The target is a domain of the colanic acid biosynthesis acetyltransferase WcaB from Escherichia albertii. Its site is a largely helical surface where aromatic and aliphatic side chains lie among basic ones.

Target sequence: MDIDFLKECLLIEVIGGIDKRFSWSRAIRHAWRQPKRRFLFWWRIASYLYDMDNKYLKKIGKKINRNLFF

Starting binder, a 93-residue minibinder: MSKEEIRAALAKIDDPEELYALALDQLFDFFRKMFEVDEDKLSKEELKDWDSIGDAMERFGDILDDGDSSEDDYREAIEAIAEASDKVDKFRQ

All structures and all changes in binding described here are computed predictions, with no measurement behind them.

## Round 1

With F28W and W50M, the modelled interface deteriorates. Binder Phe28 originally lies against target Trp42, Ile64 and Asn67, and binder Trp50 against target Trp32. The variant cannot be placed reliably; crowding at position 28 or lost aromatic surface at 50 could be responsible.

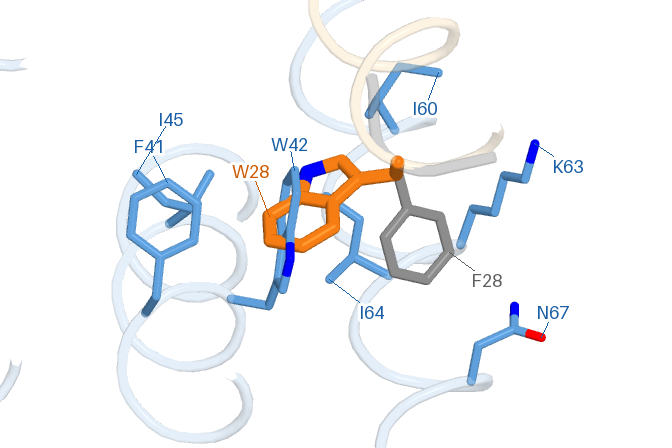
F28W overlaid on the earlier pose near target Trp42, Ile64 and Asn67, with the old side chain gray, the new one orange and target residues blue. These views use one predicted model apiece and draw its polar contacts as dashes; the text goes by what most predictions agree on, which may be fewer bonds.

## Round 2

The modelled interface deteriorates with D15Y and D65S, leaving the pose uncertain. Binder Asp15 only grazes target Tyr56, but binder Asp65 hydrogen-bonds to the backbone of target Trp24 and Ser25. Serine may be too short to substitute.

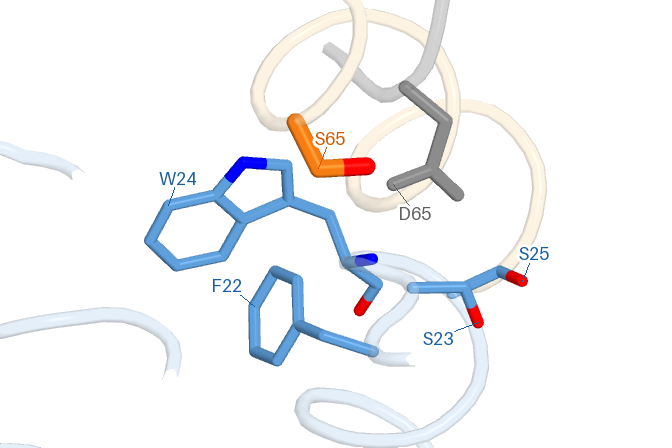
D65S overlaid near target Ser23, Trp24 and Ser25.

## Round 3

Combining E18S with D65Y makes the modelled interface deteriorate, and no dependable pose emerges. Serine offers less surface than binder Glu18 presents to target Tyr56, while tyrosine removes the compact carboxylate that binds the target backbone.

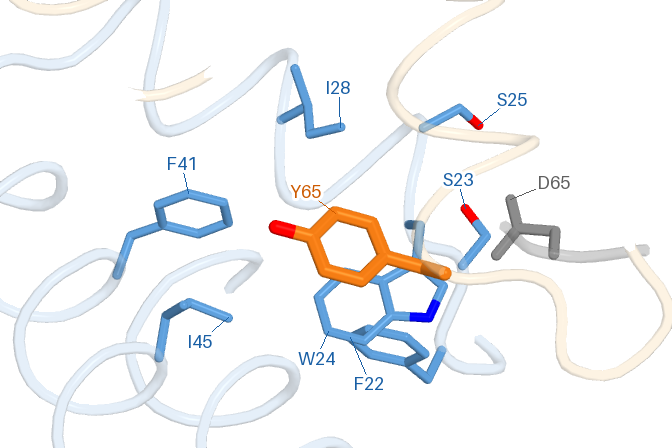
D65Y overlaid near target Ser23, Trp24 and Ser25.

## Round 4

After E18D and E58R, the modelled interface deteriorates. Binder Glu58 forms a salt bridge with target Arg29, so arginine would exchange attraction for repulsion, while aspartate shortens the side chain facing target Tyr56. The variant's placement is unresolved.

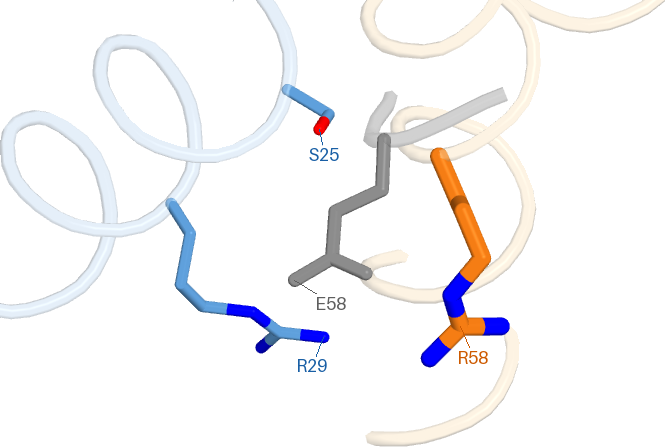
E58R overlaid near target Ser25 and Arg29.

## Round 5

Under D55A and S85T, the modelled interface deteriorates and the pose becomes uncertain. Neither original binder residue touches the target consistently, so the contacts offer no explanation.

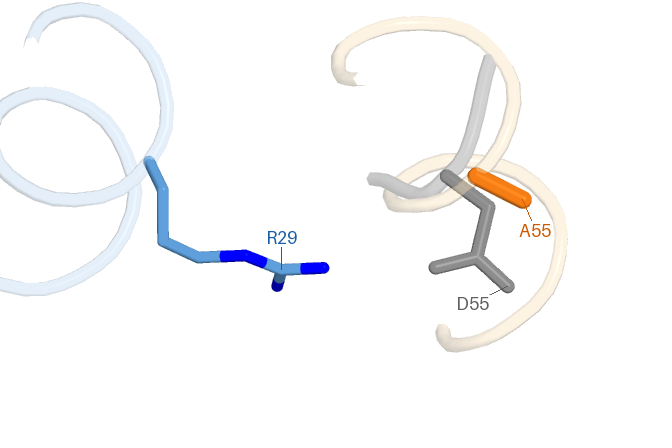
D55A overlaid near target Arg29.

## Round 6

E18D is paired with D65E, and the modelled interface deteriorates, without a reliable pose. Both replacements preserve charge, suggesting that length matters against target Tyr56, at the backbone of target Trp24 and Ser25, or both.

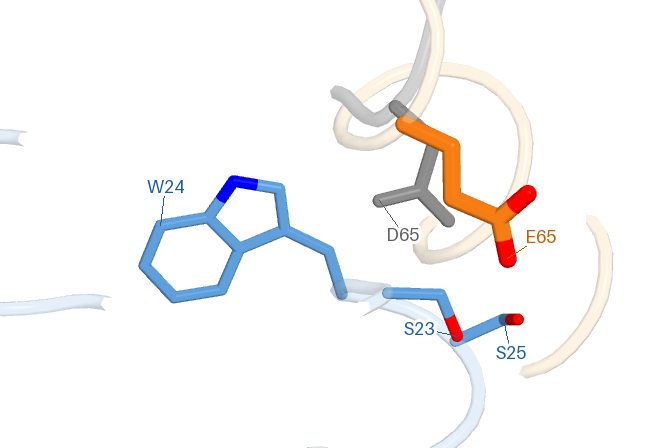
D65E overlaid near target Ser23, Trp24 and Ser25.

## Round 7

With K3V and D25R, the modelled interface improves, and this variant becomes the working design. Binder position 3 makes no lasting contact in either form. Binder Asp25 had touched target Ile60 and paired with Lys63; arginine instead rests against target Leu49.

The pose shifts: binder Tyr20 gains target Ile3 and Trp24, and binder Ala21 gains Met52, while binder Glu17 and Glu18 leave target Asn54 and Tyr56. The new packing may outweigh the lost salt bridge, though neither replacement is tested alone.

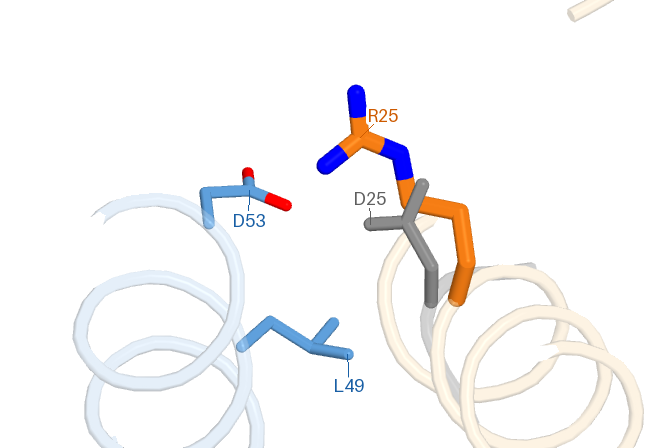
D25R near target Leu49 and Asp53, with the old binder overlaid on the new pose.

## Round 8

The modelled interface deteriorates sharply with L24P and L64N, and no credible pose remains. In the working design, binder Leu24 and Leu64 both touch target Trp24, with Leu24 also reaching Tyr48. Proline probably disrupts the binder's second helix, and asparagine is a polar substitute in a hydrophobic contact.

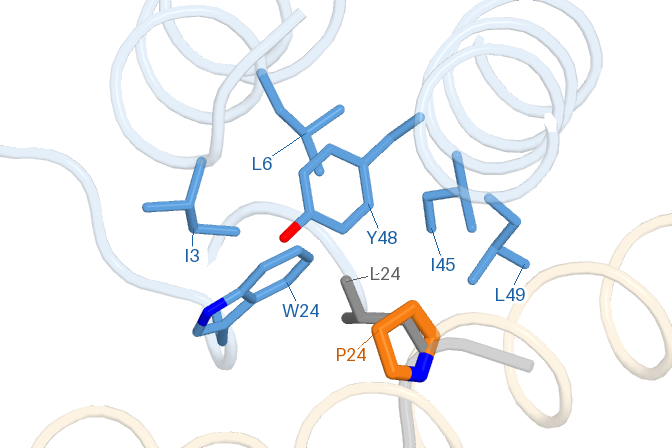
L24P overlaid near target Trp24, Tyr48 and Leu49.

## Round 9

Y20E and R32A cause the modelled interface to deteriorate. Glutamate retains neither binder Tyr20's packing against target Ile3 and Trp24 nor its hydrogen bond to Trp24. Binder Arg32 had lain against target Trp42, which alanine merely brushes. Lost contact surface is a likely cause.

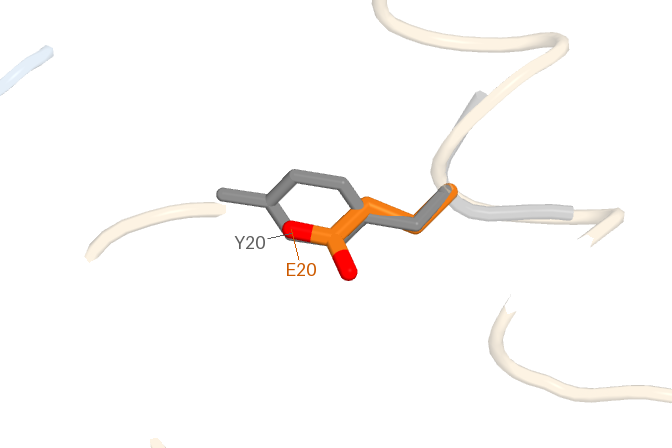
Y20E, with the old binder overlaid on the new pose and no target residue close enough to draw.

## Round 10

On introducing F30N and F35D, the modelled interface improves, and both are carried forward. Binder Asn30 keeps phenylalanine's contact with target Trp32. Binder Phe35 had touched target Arg38, Phe39 and Trp42; aspartate trades this packing for a salt bridge with Arg38, a plausible source of the gain.

The pose also moves, bringing the binder back to target Asn54 and Tyr56 while binder Tyr20 releases target Ile3 and Trp24.

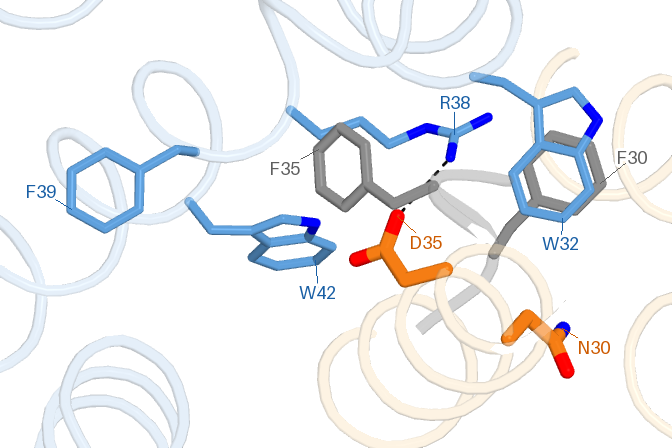
F35D and F30N near target Trp32, Arg38, Phe39 and Trp42.

## Round 11

With N30R and F31Y, the modelled interface deteriorates markedly and the binder cannot be positioned with confidence. Binder Phe31 sits among target Ala31, Trp32, Arg38 and Trp42, where an added hydroxyl may fit poorly. Arginine at binder position 30, beside target Trp32, also brings positive charge toward a basic surface.

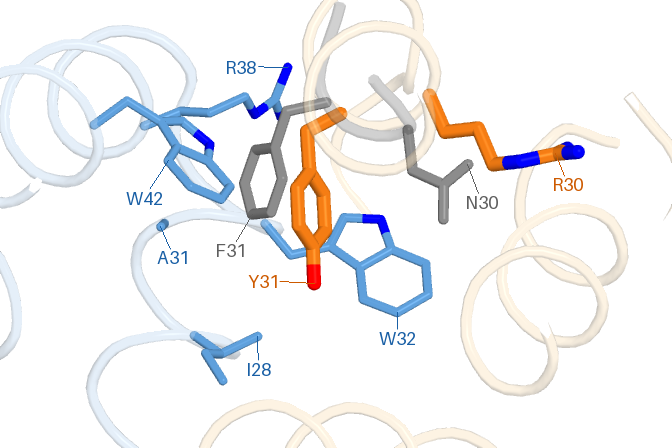
F31Y and N30R near target Ala31, Trp32, Arg38 and Trp42.

## Round 12

A21W and F28Y make the modelled interface deteriorate severely. Binder Ala21 had touched target Tyr56, whereas tryptophan reaches target Leu49, Leu57 and Ile60. Binder Tyr28 retains target Trp42 and Ile64 and hydrogen-bonds to Asn67. However, binder Asp15, Glu17 and Glu18 lose their hold on target Asn54 and Tyr56, perhaps because the added bulk pushes this end away.

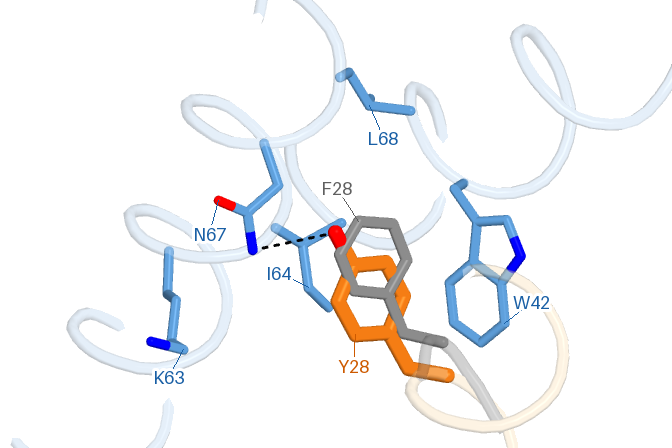
F28Y near target Trp42, Ile64 and Asn67.

## Round 13

The modelled interface deteriorates after F28M and D55N. Methionine keeps target Trp42 but exchanges Ile64 and Asn67 for Ile45 and Ala46, and binder position 55 loses its faint contact with target Arg33. The pose shifts, shedding contacts with target Asn54 and Tyr56. A flexible chain may locate the binder less well than the phenyl ring.

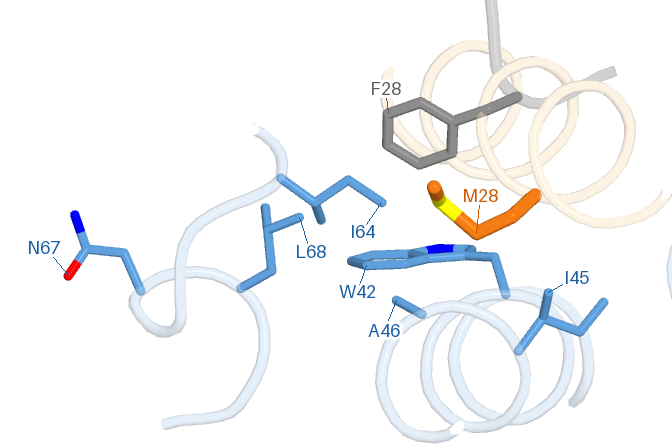
F28M near target Trp42, Ile45 and Ala46.

## Round 14

For E18I with N30V, the modelled interface deteriorates. Binder Ile18 adds target Ile60 and Ile64 to glutamate's contact with Tyr56, but binder Val30 loses target Trp32. As the pose changes, binder Leu24 also leaves target Leu49. The extra hydrophobic contact apparently fails to compensate.

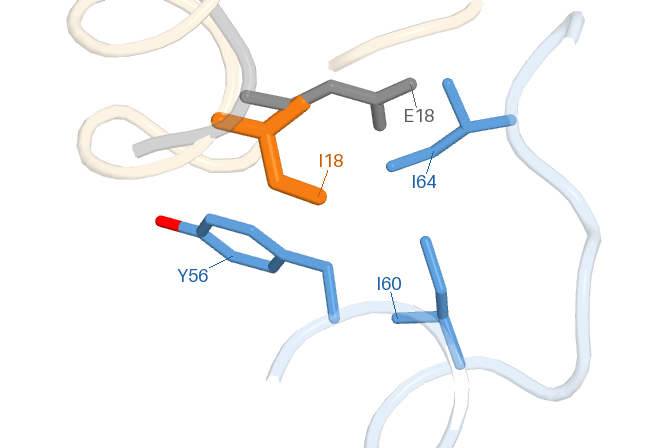
E18I near target Tyr56, Ile60 and Ile64, with the old binder overlaid on the new pose.

## Round 15

R25K and E58D follow, and the modelled interface deteriorates steeply, with no trustworthy pose. Binder Arg25 now lies against target Ile60, near the like charge of Lys63; binder Glu58 touches target Arg29 and makes a backbone hydrogen bond with Ser25. Both charges are preserved, so side-chain reach or shape probably matters.

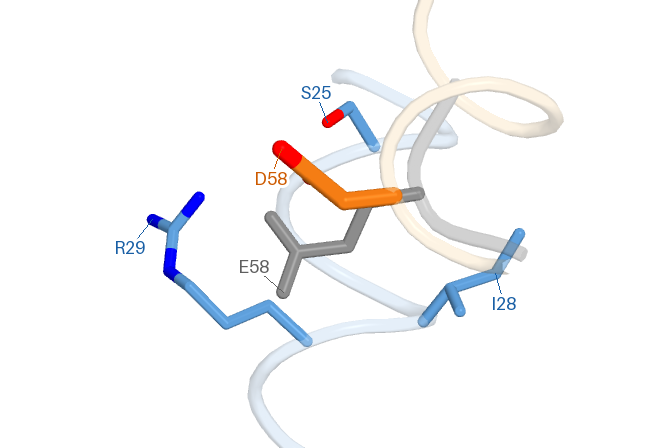
E58D overlaid near target Ser25, Ile28 and Arg29.

## Round 16

With N30I and E58I, the modelled interface deteriorates. Binder Ile30 loses target Trp32, as valine did, while binder Ile58 still touches target Arg29 but lacks the hydrogen bond with Ser25. These losses, and a shift away from target Asn54 and Tyr56, may account for the decline.

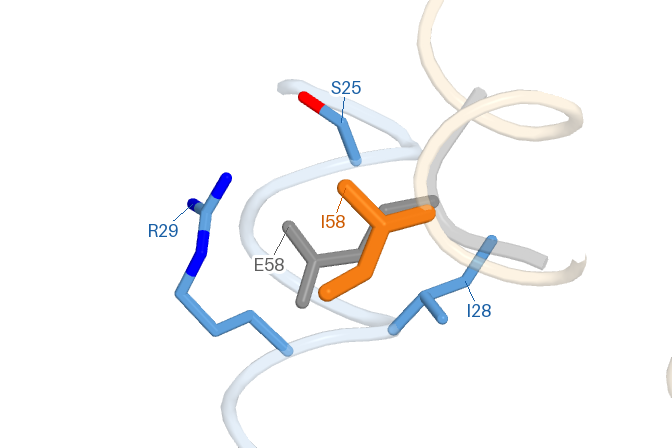
E58I near target Ser25, Ile28 and Arg29.

## Round 17

The modelled interface improves with D29E and L64I, and both are retained. Binder position 29 has no persistent contact before or after, and binder Ile64 touches target Trp24 as leucine did. Elsewhere, binder Phe28 gains target Leu68, and binder Glu58 contacts and hydrogen-bonds to target Trp32, which binder Trp50 and Ile53 release. The benefit therefore appears indirect.

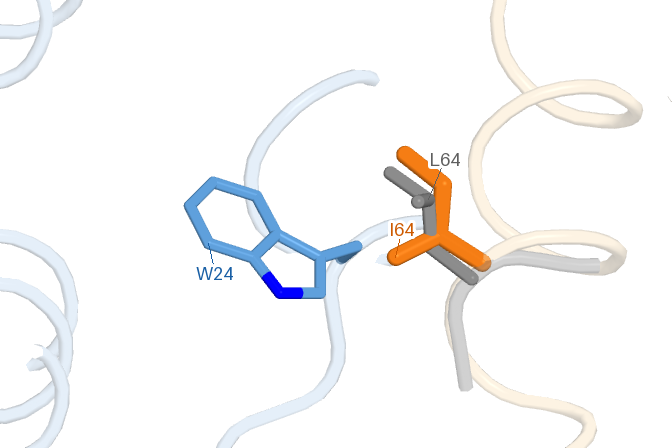
L64I beside target Trp24.

## Final design

The best design is that of round 17, carrying K3V, D25R, D29E, F30N, F35D and L64I. Its modelled interface is confidently placed and greatly improved over the start.

Final sequence: MSVEEIRAALAKIDDPEELYALALRQLFENFRKMDEVDEDKLSKEELKDWDSIGDAMERFGDIIDDGDSSEDDYREAIEAIAEASDKVDKFRQ

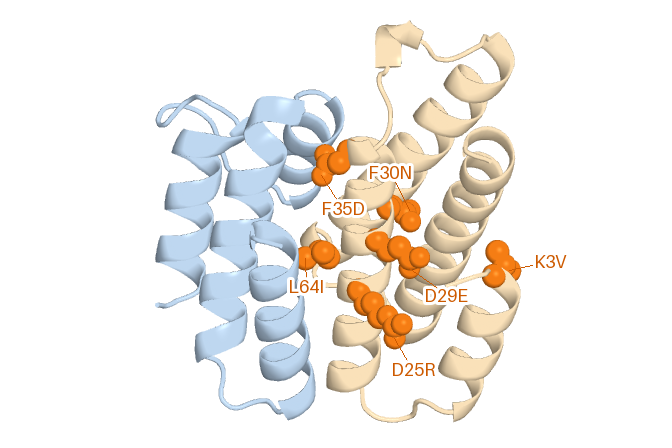
The final complex, with the target pale blue, the binder pale orange and side chains that differ from the start as orange spheres.

## What the target favors

Because replacements came in pairs, individual preferences remain inferences. The predictions favor a hydrophobic center, with binder Phe28 and Phe31 against target Trp42, Leu24 against Leu49 and Ile60, and Ile64 against Trp24. Binder Met34 and Met57 help cover target Trp32.

Around this center, they favor acidic side chains of particular lengths: binder Asp35 for target Arg38, Glu58 for Arg29 and Trp32, and Asp65 for the backbone of Trp24 and Ser25. At the other end, binder Glu18 and a small Ala21 suit target Tyr56, with binder Arg25 alongside target Ile60.

The predictions disfavor proline in the contact helix, substitutes for binder Phe28, Phe31, Glu58 or Asp65, bulk at position 21, and valine, isoleucine or arginine at position 30. Even conservative replacements can be costly, and added hydrophobic contact is not expected to help when established contacts are lost with it.